# Side-chain swaps in an antibody Fv against a carboxymuconolactone decarboxylase family protein

The target is a carboxymuconolactone decarboxylase family protein from Candidatus Methanomassiliicoccus intestinalis.

Target sequence: MEEIPQQMDAKRAYGYLRNNSGAVGAAFHKMYETTLAESVLDKKTHELVYIAYLAATKEYSGLELHMKGLKKLGASRAEIESVILCGLAPVGMSLSYAYQTAMRAYDEE

The site is mostly helical, with a loop running from S39 to D42. It mixes charged residues (E33, K43, K44, E47, K72) with nonpolar and aromatic ones (Y32, L36, V40, L65, L73).

Starting Fv: VH: EVQLQQSGAELVRPGASVKLSCKASGYTSTSYGMHWVKQTPVHGLEWIGAIFLDNGNTVYNQKFKGKATLTADISSTTAYMELRSLTSEDSAVYFCISVLGHGGLAYWGQGTTLTVSS VL: DIVMTQSPSSLAVSAGEKVTLSCKSSQSLEDYTGFLIELAWYQQKPGLSPTLLIYWAKRRASGVPDRFTGSGSGTDFTLTITSVQAEDLAVYYCKQDKDGETFGGGTKLEIK

In silico complex, binder last:
């Protein structure tokens, strides 16, 4: 577990990009806001889909971070579990660590 | 389009309980929270709590724990708030609000006036 | 808990004037991801329910006129109305939703 690639936390990584890349970071932030503003998914459903992408791309720091928001939005443990497990067929066994990570973060939150 | 219809005005005596209702329409999903807010001239707007219609989970402002109980009937998409041990300080307009999309408290009911009078 | 403080408590201005309303939070309102600022502004006209004006500190809700502008970051936030109109008579509330939901005390705007 300690041998998983070293990461800064996801919030700090985004903050550095936003604050140090000039117009590029500003455009990236605007794109993120626009994605949310244009979404027809409710906030909980949108975040459930979002963590599926984080799980599939092995963004474990982001996955852990988003569990706090999902609990605040009323997401159940079973909903989180279903989102991760849904990916086993298209993504495969690589989701096993994401599954453990998400469930631990949800339970600790 | 979401519409929230709140129950009518209530006049009740101190010490009693009251149950206010808020019926949502225009949704086909229950994946949203129904929030409740109290308004008085003295304190302005105060958030009471929220109930999530799909699983019944609740979150309360600490100030209102023990005063308010939030419940919901998912089949009728109706949220309820029971206020107990009423005093004159509970006289207020109470709003239910649904959160749809990604901006704050977007859809407000018309409000229910509660008057607690001896 | 996050405390929200608005100032002034009331003001009166002539139509066409620019007004600036202040809202301060006891702690930063960046959300857990750092992507968003969890600060919104609401307008309540007399006898009506509040309506959402601004969310994420700066983004206007659908249908809100361009004269309403939100600004600020961290703990200091501002709602600016660049040319006040008679229909803007209302109480304006800020609200945080980073940790629970907390409204400010409101600013009453009157048009002379």
């Amino acid at each position: 577990m300690e041998e998983i690639p070293q990461q800064m936390d996801a919030k700090r990584a985004y903050g550095y990009l936003r604050n140090n890349s000039g117009a590029v970071g500003a455009a990236f932030h605007k794109m993120y806001e626009t994605t949310l503003a244009e979404s027809v998914l409710d906030k909980k459903t949108h975040e459930l889909v979002y963590i599926a992408y984080l799980a599939a791309t092995k963004e474990y720091s982001g996955l852990e971070l988003h569990m706090k928001g999902l609990k605040k939005l009323g997401a159940s443990r079973a909903e989180i579990e279903s989102v991760i497990l849904c990916g086993l067929a298209p993504v495969g066994m690589s989701l096993s660590y994401a599954y453990q990570t998400a469930m631990r973060a949800y339970d600790e939150e | 389009e979401v519409q929230l219809q709140q129950s009518g005005a209530e006049l009740v005596r101190p010490g009693a309980s009251v149950k206010l209702s808020c019926k949502a329409s225009g949704y086909t999903s229950t994946s949203y929270g129904m929030h409740w807010v109290k308004q008085t001239p003295v304190h302005g707007l105060e958030w009471i709590g929220a109930i999530f219609l799909d699983n019944g989970n609740t979150v309360y402002n600490q100030k209102f724990k023990g005063k308010a109980t939030l419940t919901a009937d998912i089949s009728s998409t109706t949220a309820y708030m029971e206020l107990r041990s009423l005093t004159s300080e509970d006289s207020a307009v109470y709003f239910c609000i649904s959160v749809l999309g990604h901006g704050g408290l977007a859809y407000w009911g018309q409000g229910t006036t509660l008057t607690v009078s001896s | 808990d996050i405390v929200m403080t608005q100032s002034p408590s009331s003001l009166a201005v002539s139509a066409g004037e620019k007004v600036t309303l202040s809202c301060k939070s006891s702690q930063s309102l960046e959300d857990y991801t750092g992507f968003l600022i969890e600060l919104a502004w609401y307008q309540q006209k007399p006898g009506l329910s509040p309506t959402l004006l601004i969310y994420w500190a700066k983004r206007r809700a659908s249908g809100v006129p361009d004269r309403f502008t939100g600004s600020g970051s961290g703990t200091d936030f501002t709602l600016t109305i660049t040319s006040v109109q008679a229909e803007d008579l209302a109480v304006y509330y800020c609200k945080q939703d980073k940790d629970g939901e907390t409204f400010g005390g409101g600013t009453k705007l009157e048009i002379k």

Numbering is sequential along each chain. Each design is compared with the template, the best sequence so far. All structures and interface effects described here are computed, not measured.

## 1. CDR-H3 and CDR-L1

Heavy-chain G101->M + H102->Y + light-chain Y32->H leaves predicted binding about unchanged. The methionine reaches target V40. The tyrosine keeps the packing on target L36, K43 and H46, trading a hydrogen bond to the L41 backbone for one to E47. The light-chain histidine bonds to the target L65 backbone. The starting Fv remains the template.

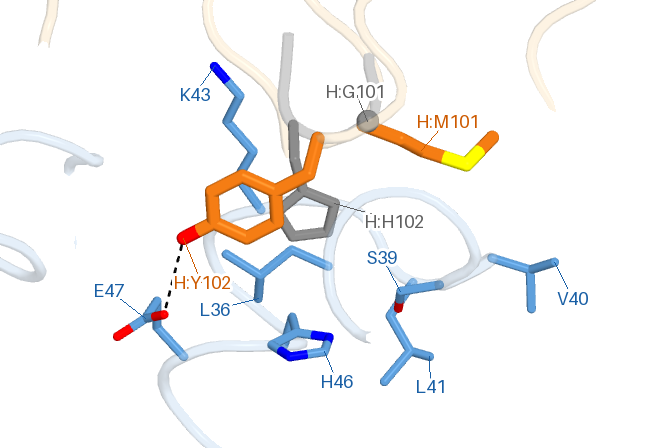
Heavy-chain H102->Y and G101->M near target V40, K43 and E47, with old side chains gray, new ones orange and target residues blue. Only one of the repeated predictions is pictured each time, with dashes for its possible hydrogen bonds; a bond that most other predictions lack is treated as absent in the text.

## 2. CDR-H3

Heavy-chain H102->Y + L105->K ranks level with the template and is not kept. The lysine gains a hydrogen bond to the target S39 backbone, but the tyrosine gives up the bond to target L41 without finding E47.

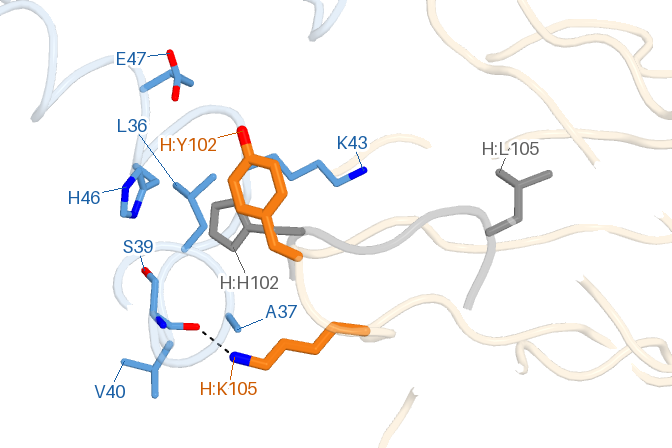
Heavy-chain H102->Y and L105->K near target L36, S39 and K43.

## 3. CDR-H3

With heavy-chain V99->D + G101->M + H102->Y, predicted binding is improved. The aspartate forms a salt bridge with target K43, where valine had no steady contact. The methionine lies against target V40 and L41, the tyrosine bonds to E47, and heavy-chain L100 gains a backbone hydrogen bond with target K43. Since design 1 shares the last two swaps, the salt bridge plausibly matters, though that design also alters the light chain. This becomes the template.

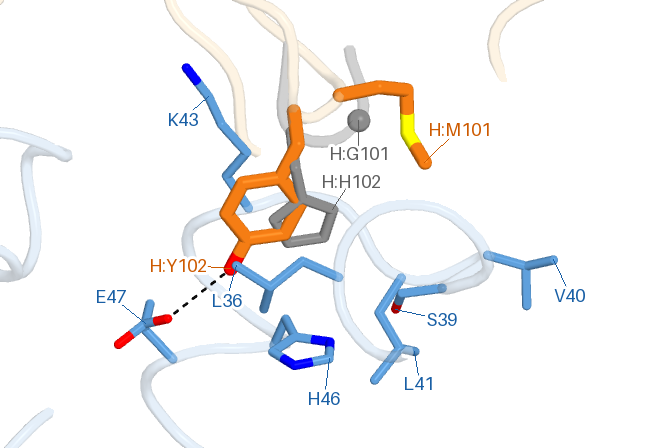
Heavy-chain H102->Y and G101->M near target V40, L41 and E47.

## 4. CDR-H3 and CDR-L3

Heavy-chain D99->E + Y102->F + light-chain K98->R makes little predicted difference and is set aside. Glutamate preserves the salt bridge to target K43, and phenylalanine preserves the ring packing but cannot bond to E47. The arginine, like the lysine, only grazes target K72, which gains a salt bridge with light-chain E38. The ring may matter more than its hydroxyl.

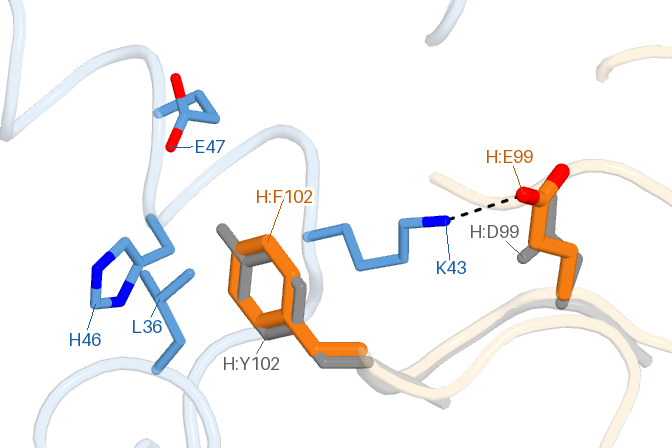
Heavy-chain Y102->F and D99->E near target K43, H46 and E47.

## 5. CDR-H2 and CDR-L1

Heavy-chain F52->D + light-chain L36->M ranks worse. In the template, the phenylalanine rests on target L73 and G74, and the leucine on target Y32 and L36. The variant cannot be placed reliably, so its contacts are unknown. A charge facing a nonpolar patch is a plausible cause.

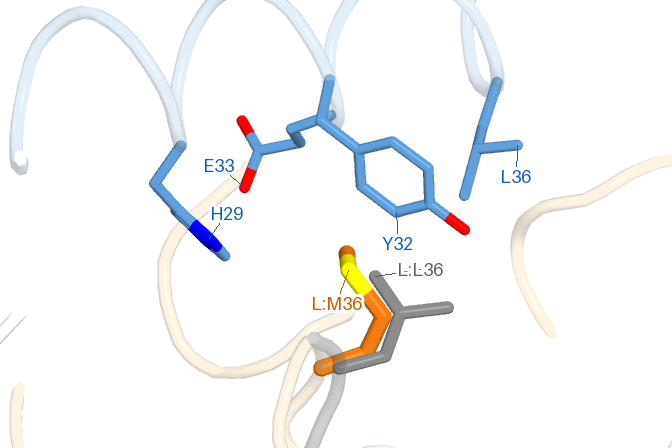
Light-chain L36->M near target Y32, E33 and L36.

## 6. CDR-H2 and CDR-H3

Heavy-chain L53->I + L105->K is computed to be favorable and joins the template. Neither position touches the target steadily, before or after, so the contacts do not explain the gain.

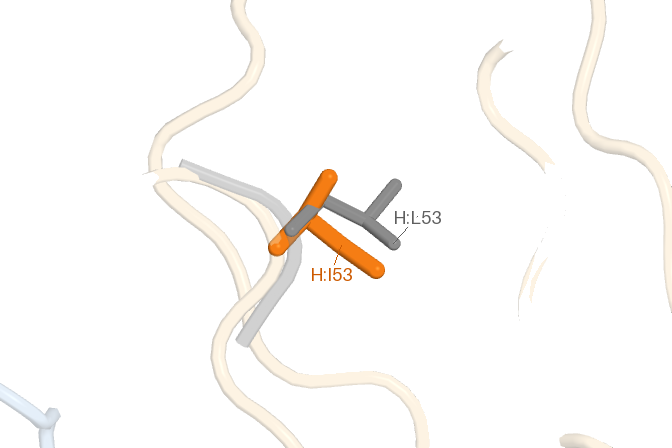
Heavy-chain L53->I, with no target residue close enough to be drawn.

## 7. CDR-H1 and CDR-H3

Heavy-chain S29->F + D99->E + M101->N is less likely to bind, by the model. The serine's hydrogen bond to target D42 disappears, and the polar asparagine loses the methionine's packing on target V40. Glutamate still pairs with target K43, making the other two swaps the likelier causes.

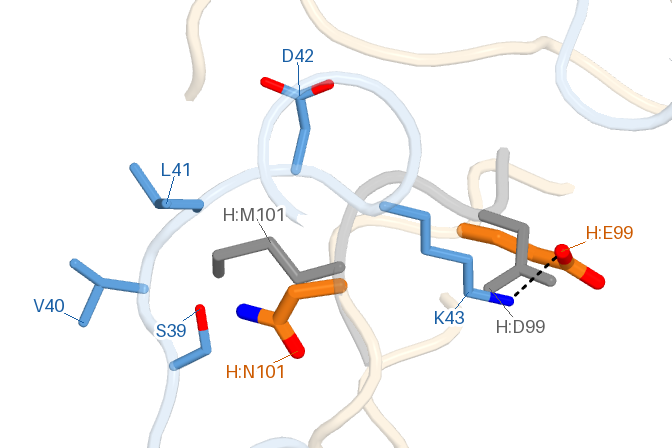
Heavy-chain M101->N and D99->E near target V40, D42 and K43.

## 8. CDR-H3

Predicted binding is reduced by heavy-chain M101->G + Y102->H, which restores two starting residues. Packing on target V40 is lost, and the histidine bonds to the target L41 backbone instead of E47. Heavy-chain D99 also loses its salt bridge, suggesting that its neighbors help hold it against target K43.

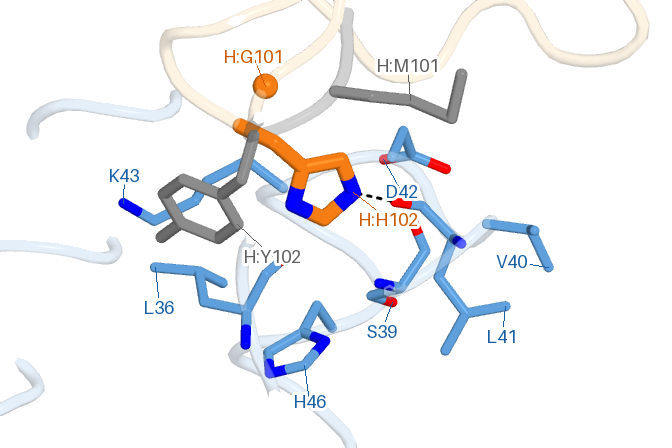
Heavy-chain Y102->H and M101->G near target V40, L41 and K43.

## 9. CDR-L1 and CDR-L2

Light-chain T33->Y + F35->T + W56->K ranks far worse. In the template, the threonine contacts target H66, the phenylalanine Y14 and Y32, and the tryptophan E33 and L36. No dependable placement emerges for the variant. Removing two large rings probably strips away much of the packing, but no swap is isolated.

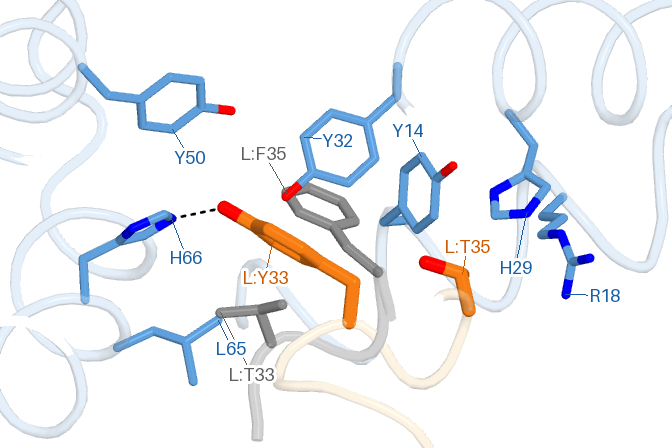
Light-chain T33->Y and F35->T near target Y14, Y32 and H66.

## 10. CDR-H3 and CDR-L1

For heavy-chain L100->Q + light-chain T33->Q + L36->M, predicted binding is essentially unchanged, and the template stays. Heavy-chain Q100 retains the contact with target D42 and the backbone bond to K43. Light-chain Q33 adds a hydrogen bond to target H66, while the methionine keeps target Y32 and exchanges L36 for E33. Its tolerance here points toward heavy-chain F52->D as the problem in design 5.

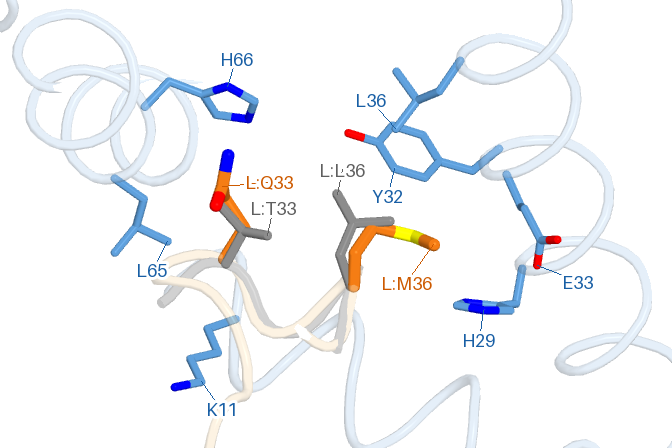
Light-chain T33->Q and L36->M near target Y32, E33 and H66.

## 11. CDR-H3 and CDR-L1

Heavy-chain G103->F + light-chain T33->K is computed to be unfavorable. The lysine keeps target H66 and adds Y32. The phenylalanine lands on target L36, K43 and H46, the patch that heavy-chain Y102 uses. That tyrosine shifts toward target V40 and L41, and both the K43 salt bridge and the methionine's packing on V40 vanish. A second ring seems to crowd the loop.

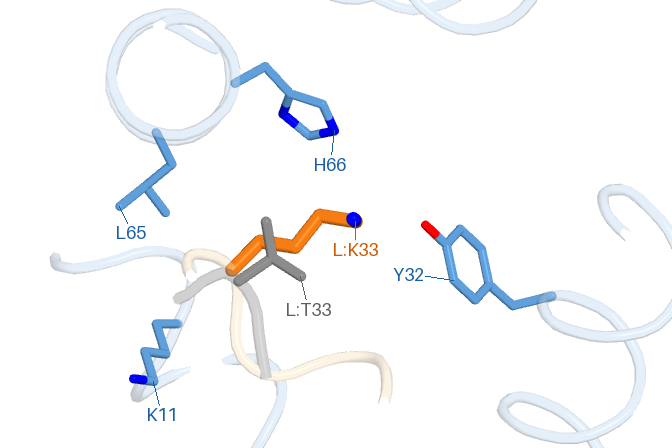
Light-chain T33->K near target Y32, L65 and H66.

## 12. CDR-L1 and CDR-L2

Light-chain Y32->P + R59->E lowers predicted binding. Proline abandons the tyrosine's packing on target L65, K68 and G69. The charge reversal replaces a salt bridge to target E33 with likely repulsion, despite a new pairing with target K30. Either loss could be responsible.

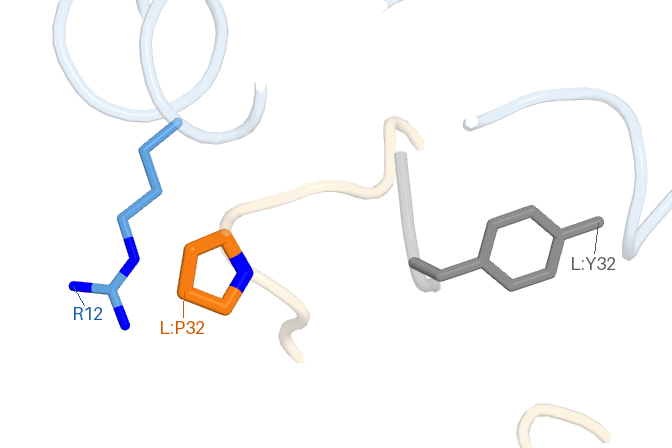
Light-chain Y32->P near target R12, with the old binder laid onto the new pose.

## 13. CDR-H1 and CDR-H3

Heavy-chain S29->F + L100->V + M101->N ranks below the template. As in design 7, the hydrogen bond to target D42 and the packing on V40 are gone. The valine also loses the leucine's contact with target D42 and its backbone bond to K43, suggesting a loop that has loosened from the site.

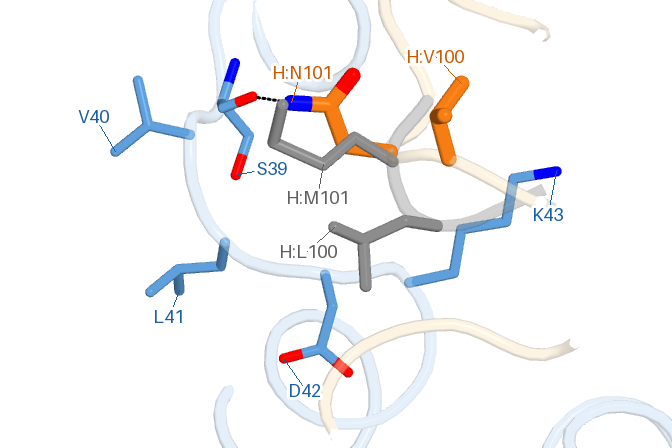
Heavy-chain M101->N and L100->V near target V40, D42 and K43.

## 14. CDR-H3, CDR-L1 and CDR-L3

The model finds heavy-chain Y102->E + light-chain E38->L + K98->Y less likely to bind. The new glutamate touches only target K43, giving up the ring's contacts with L36, H46 and E47, which is probably the main cost. The leucine loses a marginal contact with target K72, while the new tyrosine makes a backbone hydrogen bond to it.

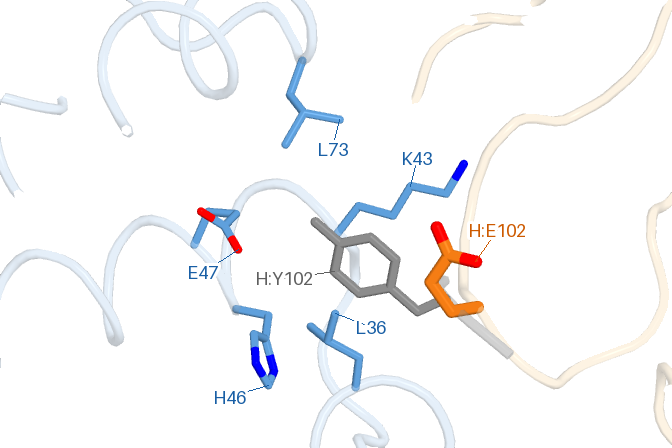
Heavy-chain Y102->E near target L36, K43, H46 and E47.

## 15. CDR-H2 and CDR-L1

Heavy-chain D54->Q + light-chain Y32->W + G34->Y ranks worse. Glutamine reduces the salt bridge with target K44 to a hydrogen bond. Tryptophan leaves target L65, K68 and G69 for K11, and the new tyrosine reaches target E47 and H66. The added bulk may displace CDR-L1, though the lost charge pair could also contribute.

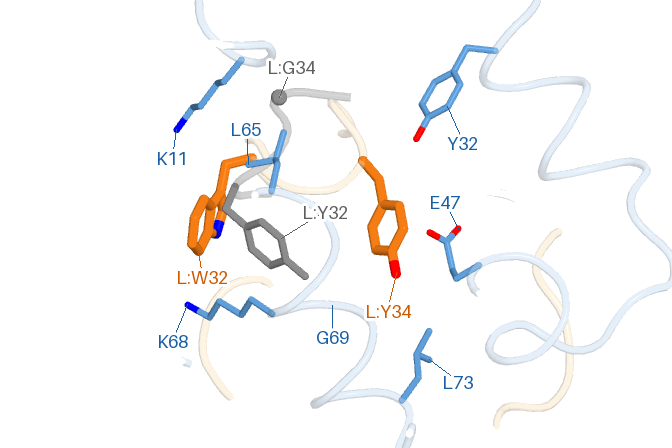
Light-chain Y32->W and G34->Y near target K11, E47 and L65.

## 16. CDR-H1 and CDR-L1

Heavy-chain G33->R + light-chain Y32->H improves predicted binding and becomes the template. The histidine stays against target K68 and G69 and adds a hydrogen bond to the G69 backbone, while light-chain F35 gains target H66. The arginine sits near the like charge of target K43, which does not explain a gain. The histidine offers the clearer rationale, although it also appears in the neutral design 1.

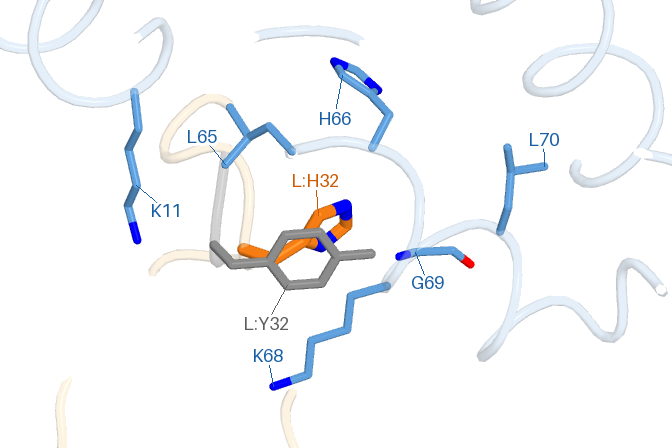
Light-chain Y32->H near target L65, K68 and G69.

## 17. CDR-H2 and CDR-H3

Heavy-chain N57->K + L100->V ranks about the same and is not kept. Position 57 has no steady target contact with either side chain. This time valine retains target D42 and the backbone bond to K43, so its losses in design 13 likely depend on the surrounding sequence.

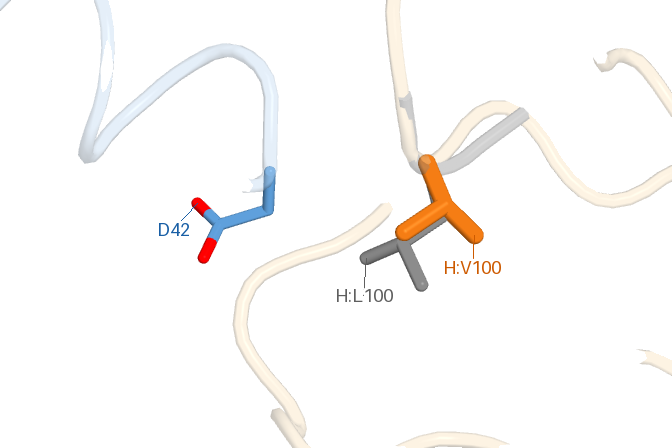
Heavy-chain L100->V beside target D42.

## The final design

The best design is design 16, which carries heavy-chain G33->R + L53->I + V99->D + G101->M + H102->Y + L105->K + light-chain Y32->H. It ranks far better than the start, and its predicted interface is moderately confident.

Final Fv: VH: EVQLQQSGAELVRPGASVKLSCKASGYTSTSYRMHWVKQTPVHGLEWIGAIFIDNGNTVYNQKFKGKATLTADISSTTAYMELRSLTSEDSAVYFCISDLMYGGKAYWGQGTTLTVSS VL: DIVMTQSPSSLAVSAGEKVTLSCKSSQSLEDHTGFLIELAWYQQKPGLSPTLLIYWAKRRASGVPDRFTGSGSGTDFTLTITSVQAEDLAVYYCKQDKDGETFGGGTKLEIK

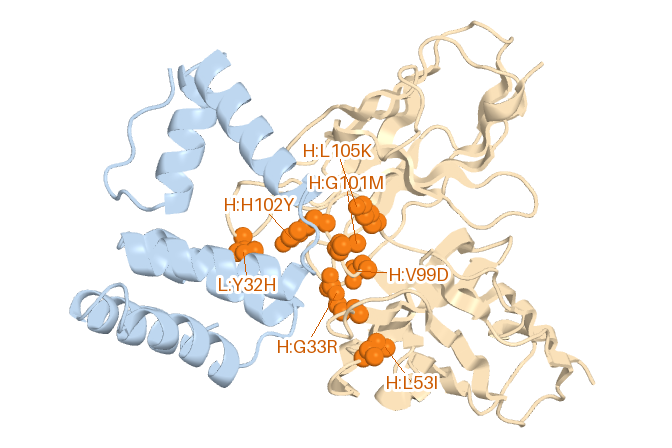
The final complex, with the target pale blue, the binder pale orange and side chains that differ from the start as orange spheres.

## What the target wants

The predictions favor a CDR-H3 built around target K43. This means an acid at heavy-chain 99, a long nonpolar side chain at 101 against target V40, and an aromatic ring at 102 over target L36 and H46. Heavy-chain 100 bonds through its backbone and tolerates several side chains. The better-ranked designs also retain heavy-chain F52 on target L73 and heavy-chain D54 paired with target K44.

On the light chain, the predictions favor histidine or tyrosine at 32 against target K68 and G69, the rings of F35 and W56 on the helical face, and R59 opposite target E33.

They disfavor trading these packing residues for small or charged ones, breaking the salt bridges, and adding bulk in place of the glycines at heavy-chain 103 and light-chain 34. Every swap is tested in combination, so these preferences for individual positions remain inferences.